Researcher: The target is a DUF4488 domain-containing protein from Cellvibrio.

Target sequence: MKTIYAAVTSLLLVISSWAQAGELTGAWELEYAVYKNSTGEVVGEIKDKTTLSRKVLSDRHFTFITWDKSGKFTVAASGTYSLQGKDYKETVDATSEARLMGKTYEFNCEIKEGVWIHKGLEDGILIEEHWRKIN

Starting minibinder: MSEELYQKKKKVAKEFNEDYKAEGFETLKATILENGNFFLSLPFPGLAVSIMKELMERLKALE

Here is the predicted structure of the unmutated complex.
């Protein structure tokens, strides 16, 4: 009886760790973004589908593509990612925009009710992005 | 902020928008607000901060 509980507990811990990484696998649609300067002023915002973007993740790779409401292509990038706890990190190794090449982006991430929330800081700009899971 | 500085900031934003339109980003638009801060419409995930950094550098050169 006690040995069975210990084995089940250990298996659950392993499954839980890999399930957290597995939660990112799939396709996500941009729902909202806001960018704030160091004093908290909004310096950019995406809402109401004013910019369209899809992000697709495998176990270790990401790809996103962004377009406007008319269907015109804007930017795409792909690369590798990691997730350790809430610490998400992605590195661009292929892109339509040279200024993205080789960059690493770090976010504190959580998933809440099918929404993947990114929060980060880059060059003094606070970033918050909401990505909804596509089914 | 002086009216002269405000008008210089607006000219920088106009030139910035023309540069990005020439690259094919026709819906991206930087605006200078009445308080002298900028707002960037239609930023892009992964690129938005790079674009804002470029705008901030151009505006900072006026000071």
């Amino acid at each position: 009886m006690k040995t069975i509980y210990a084995a089940v507990t250990s298996l659950l811990l392993v499954i839980s760790s890999w399930a957290q990484a597995g939660e990112l696998t799939g396709a996500w649609e941009l729902e909202y973004a806001v960018y704030k300067n160091s004093t908290g002023e909004v310096v950019g915002e995406i809402k109401d589908k004013t910019t369209l973007s899809r992000k697709v993740l495998s176990d270790r790779h990401f790809t996103f593509i962004t377009w406007d409401k008319s269907g015109k292509f804007t930017v795409a990038a792909s690369g590798t990612y990691s997730l350790q706890g809430k610490d998400y990190k992605e590195t661009v190794d292929a892109t339509s925009e040279a200024r993205l090449m080789g960059k690493t982006y770090e976010f504190n991430c959580e998933i809440k009710e099918g929404v993947w929330i990114h929060k980060g800081l880059e060059d003094g700009i606070l970033i918050e992005e909401h990505w909804r899971k596509i089914n | 902020m002086s009216e002269e500085l405000y008008q210089k900031k607006k000219k920088v934003a106009k030139e910035f928008n023309e540069d990005y339109k020439a690259e094919g980003f026709e819906t991206l638009k930087a605006t200078i607000l009445e308080n002298g801060n900028f707002f960037l419409s239609l930023p892009f995930p992964g690129l938005a901060v790079s674009i804002m950094k470029e705008l901030m550098e151009r505006l900072k050169a006026l000071e």

All structures and binding effects here are computed predictions that only experiments could confirm.

What does Y20->N do in the binder's first helix?

Modeller: Y20 lies against target R99 and hydrogen-bonds to it. The change is predicted to be tolerated, with no gain, so the starting design remains the baseline. Asparagine makes no lasting target contact, suggesting that this interaction is dispensable.

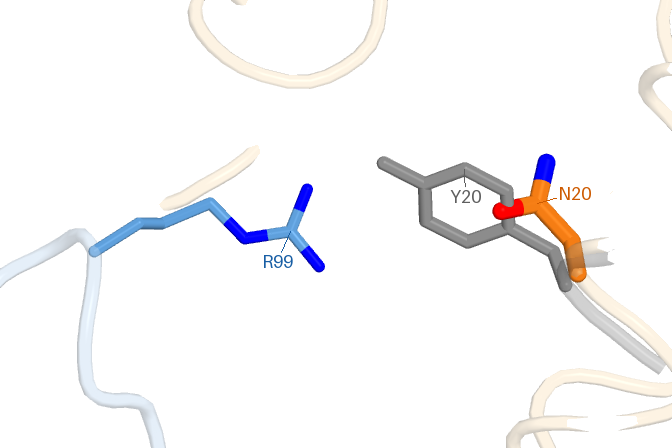
Y20->N beside target R99, with the old side chain gray, the new one orange and target residues blue. Throughout, dashed lines are the polar contacts of just the one model drawn; the text follows the consensus of the predictions, so the two can differ.

Researcher: What about F39->Y in the second strand?

Modeller: F39 rests on target V42, V43 and G44. This candidate comes out ahead in the prediction and becomes the baseline. Tyrosine covers the same residues, so the contacts alone do not explain the gain.

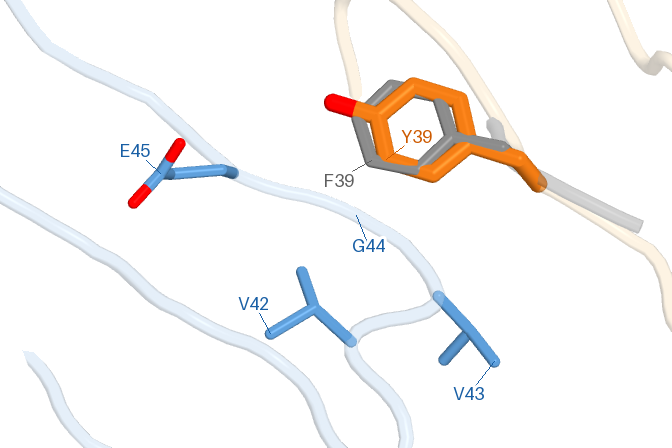
F39->Y with target V42, V43, G44 and E45.

Researcher: And P43->L, in the loop after that strand?

Modeller: P43 sits against target Y35, G44, E45 and I46, and its backbone hydrogen-bonds to target T51. The predicted effect is negative. Leucine keeps all but the E45 contact; proline's compact, rigid ring may shape this loop better.

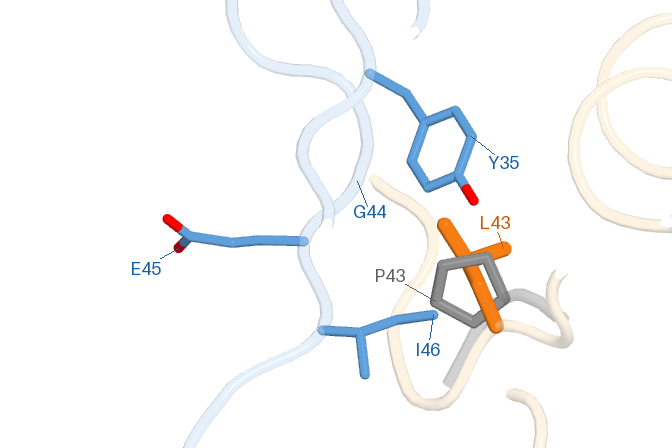
P43->L with target Y35, G44, E45 and I46.

Researcher: How does N35->T fare?

Modeller: Binder N35, in a loop, hydrogen-bonds to target E41. The candidate is far less likely to bind, by the model. No reliable bound arrangement emerges, so the cause is uncertain, though the loop may depend on backbone shapes that asparagine adopts readily.

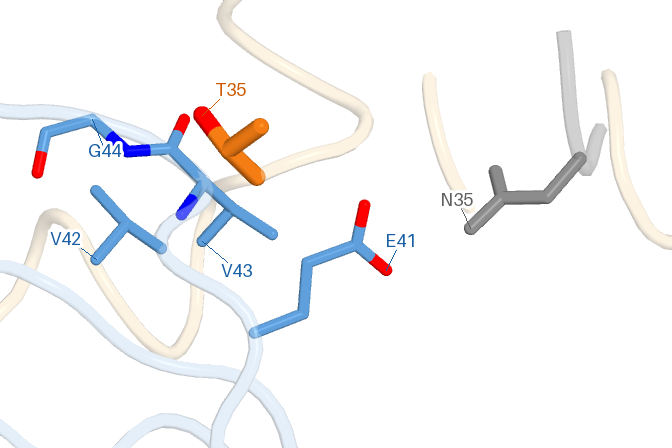
N35->T laid onto the baseline's pose, with target E41, V42, V43 and G44.

Researcher: What happens with F44->S?

Modeller: F44 reaches from a binder loop to target T66 and T74. The change is expected to reduce affinity. Serine only grazes those residues and target V75, so in this baseline the ring probably supplies useful packing.

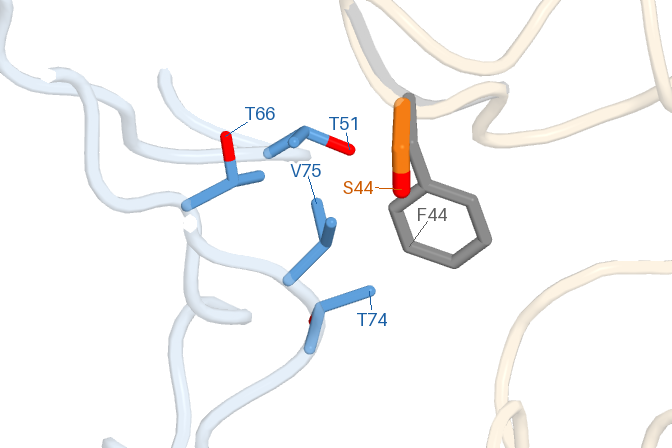
F44->S with target T51, T66, T74 and V75.

Researcher: And reversing a charge in the second helix, with E54->R?

Modeller: E54 forms a salt bridge with target R99. The candidate comes out behind in the prediction. Arginine puts a positive charge near R99, which likely repels it. Binder Y20 also stops packing against R99, and binder F44 leaves target T66.

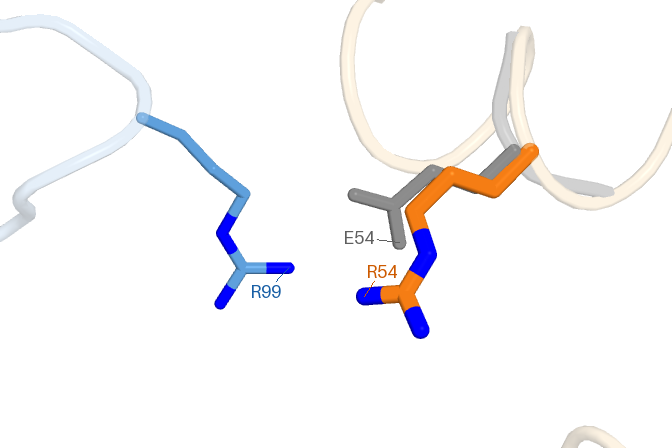
E54->R with target R99.

Researcher: What does P43->H do?

Modeller: The proline touches target Y35 and G44 through I46, with its backbone bonded to target T51. Histidine is predicted to be severely damaging. It retains those contacts, but neighbouring binder L42 loses target T50, perhaps because the loop shifts without proline's constraint.

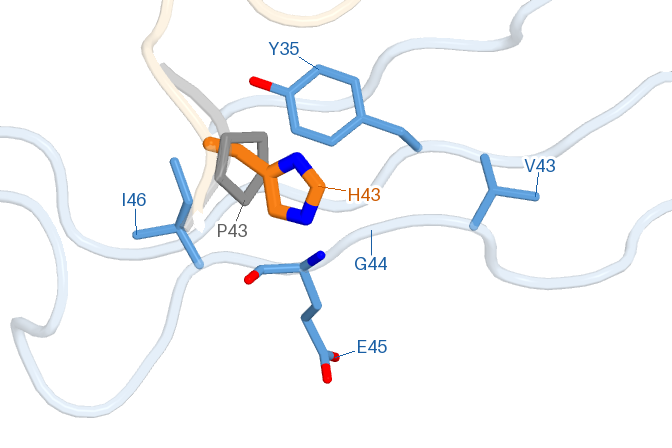
P43->H with target Y35, V43, G44, E45 and I46.

Researcher: What about S50->E in the second helix?

Modeller: S50 just brushes target R99, L100 and Y105. The predicted effect is strongly negative. The binder docks differently, with glutamate against target I46 and hydrogen-bonded to target T51. The original arrangement may not accommodate a longer, charged side chain here.

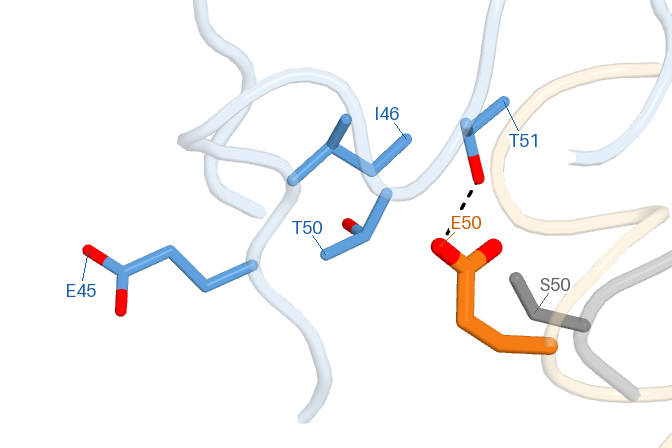
S50->E with target E45, I46, T50 and T51, the old binder laid onto the new pose.

Researcher: How does E54->D compare with the baseline?

Modeller: This shortens the side chain that pairs with target R99. The candidate comes out about level in the prediction, and E54 stays. Aspartate has no persistent target contact, so the salt bridge seems optional, and arginine's penalty more likely reflects repulsion.

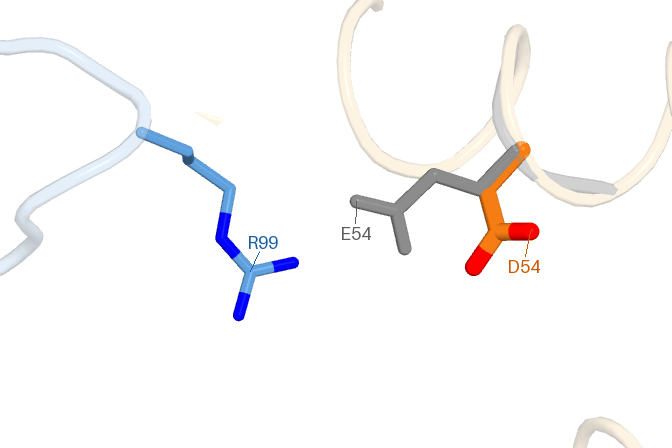
E54->D with target R99.

Researcher: And N35->Y?

Modeller: It replaces the binder asparagine that hydrogen-bonds to target E41. Affinity is expected to fall sharply. As with threonine, the binder cannot be placed with confidence, hinting at a need for asparagine's particular geometry.

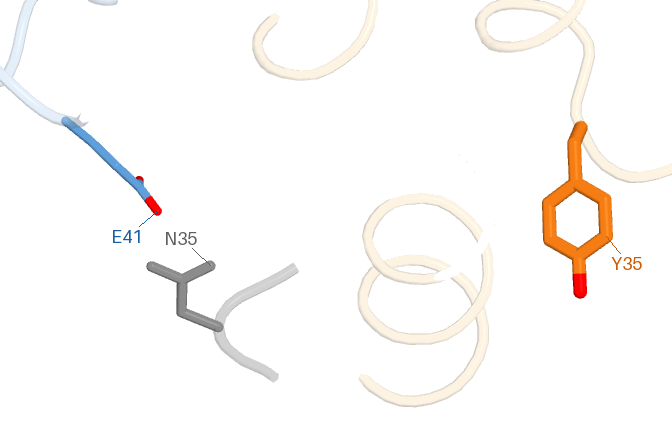
N35->Y laid onto the baseline's pose, with target E41.

Researcher: What follows from I51->K in the second helix?

Modeller: I51 makes only glancing contact with target R99. By the model, this candidate is less likely to bind. Lysine brings its positive charge near R99, and binder Y20 loses its hold on that arginine. Repulsion is again a plausible cause.

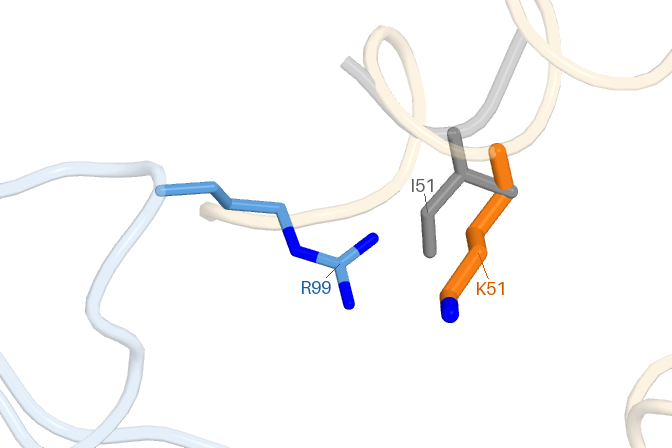
I51->K with target R99.

Researcher: What about Y39->M?

Modeller: The baseline's tyrosine lies across target V42, V43 and G44. The change is predicted to be damaging. Methionine keeps V42 and V43 but misses G44, while binder P43 loses its bond to target T51 and binder M52 leaves target I125. A flat ring probably covers the glycine's exposed backbone better than a flexible chain.

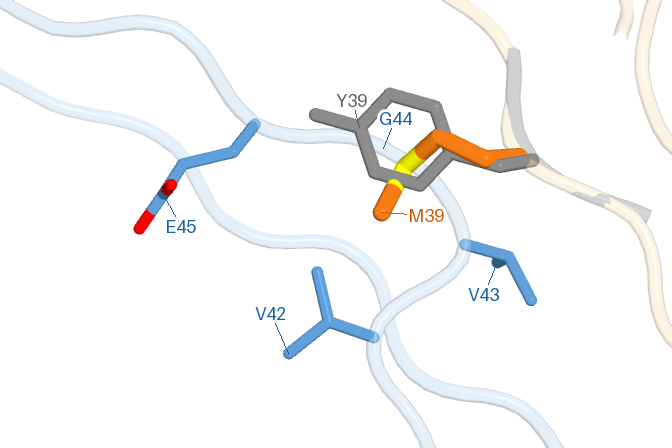
Y39->M with target V42, V43, G44 and E45.

Researcher: And P43->E?

Modeller: P43 nestles against target Y35 and G44 through I46, and bonds to target T51. The candidate falls far behind in the prediction. Glutamate keeps that backbone bond and leans on T51 but leaves the other partners; binder L42 and F44 lose target T50 and T66, respectively. A flexible, charged residue seems ill suited to proline's largely nonpolar seat.

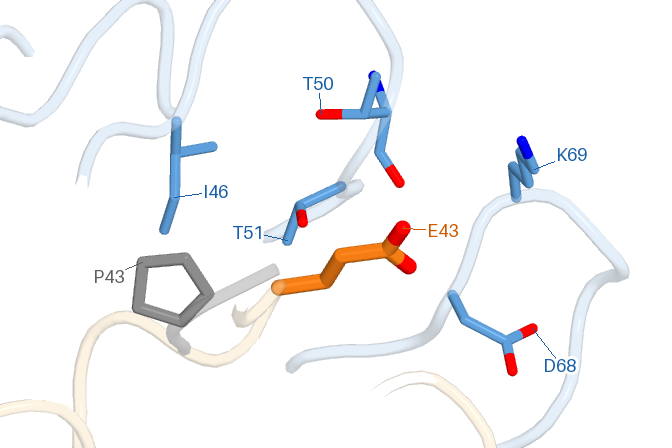
P43->E with target I46, T50, T51, D68 and K69, the old binder laid onto the new pose.

Researcher: What does G24->R do, in the loop after the first helix?

Modeller: The backbone of G24 hydrogen-bonds to target K72. The predicted effect is roughly neutral, so glycine stays. Arginine instead bonds to the backbone of target T74 and forms a salt bridge with target E97. Binder S50 gains contact with target R99, while binder P45 loses target W131, so gains and losses may cancel.

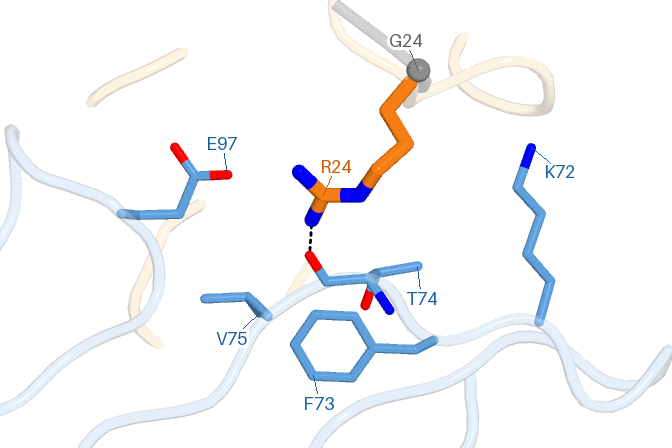
G24->R with target K72, F73, T74, V75 and E97.

Researcher: How about M52->I in the second helix?

Modeller: M52 meets a hydrophobic patch of target Y35, V43 and I125. The change is expected to enhance affinity and joins the baseline. Isoleucine touches the same patch, which its stiffer, branched shape may fit better. Binder T27 now meets target D68, and binder Y39 packs against and hydrogen-bonds to target E45. Binder Y20 loses target R99, and binder N35 loses its bond to target E41, so that bond alone is unlikely to explain asparagine's importance.

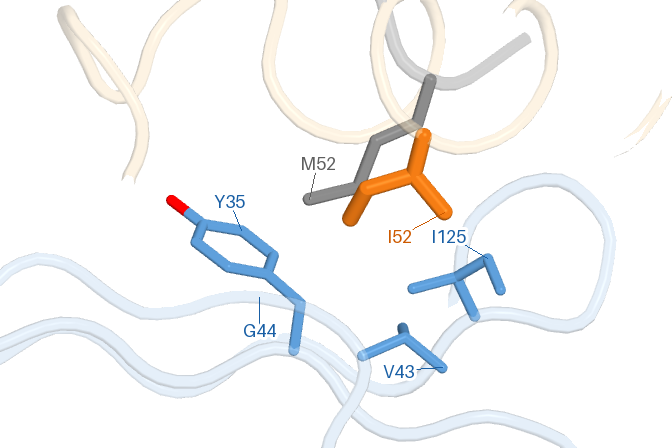
M52->I with target Y35, V43, G44 and I125.

Researcher: And F38->L together with F44->S?

Modeller: In this baseline, F38 on the second strand touches target V43, and F44 in the loop touches target T66 and V75. The pair is predicted to be advantageous, and both changes are kept. Leucine still meets V43, while serine skims target I46, T51, T66 and V75. Binder Y20 regains its hydrogen bond to target R99, binder P45 meets target W131 and binder M56 reaches target V43, though binder P43 loses its bond to T51.

Smaller side chains may let the binder settle differently. Neither change can take the credit alone: F44->S by itself comes out behind on an earlier baseline, and F38->L is never assessed separately.

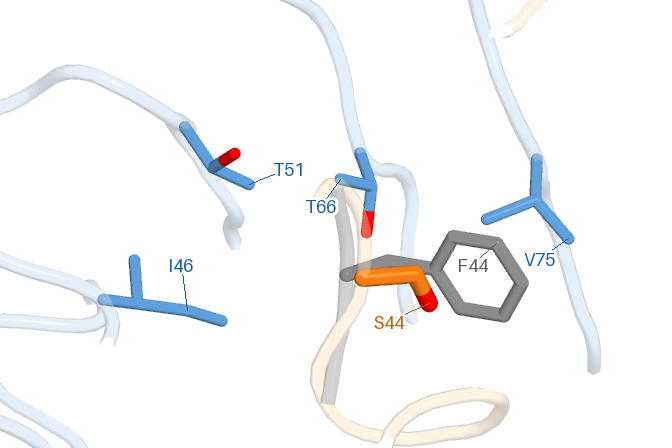
F44->S with target I46, T51, T66 and V75.

Researcher: Which design ranks highest overall?

Modeller: The one carrying F38->L, F39->Y, F44->S and M52->I. It comes out far ahead of the start in the prediction, with a confidently modelled interface.

Its sequence: MSEELYQKKKKVAKEFNEDYKAEGFETLKATILENGNLYLSLPSPGLAVSIIKELMERLKALE

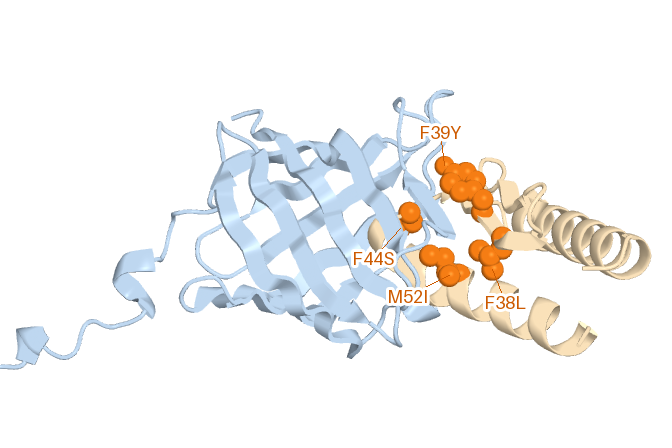
The whole final complex, with the target pale blue, the binder pale orange and side chains that differ from the start as orange spheres.

Researcher: What does this target want from a binder?

Modeller: The predictions favor a strand that pairs with the target's own, binder L40 and L42 bonding to the backbone along target V43 to E45. Beside it, they prefer an aromatic ring at binder position 39, with tyrosine the best of those tried.

They also favor a nonpolar helix face. Binder P45 meets target L30, I46 and W131; binder V49 meets target E122, I125 and I127; and isoleucine at binder position 52 suits target Y35, V43 and I125. Binder L47 lies along target E97, R99 and L100, while binder E23 and E26 form salt bridges with target R99 and K72, respectively.

By the model, binder N35, P43 and the small S50 are best kept, and positive charges at binder positions 51 and 54, near target R99, are best avoided. Serine at binder position 44 is favored only in the design that also carries L38 and I52.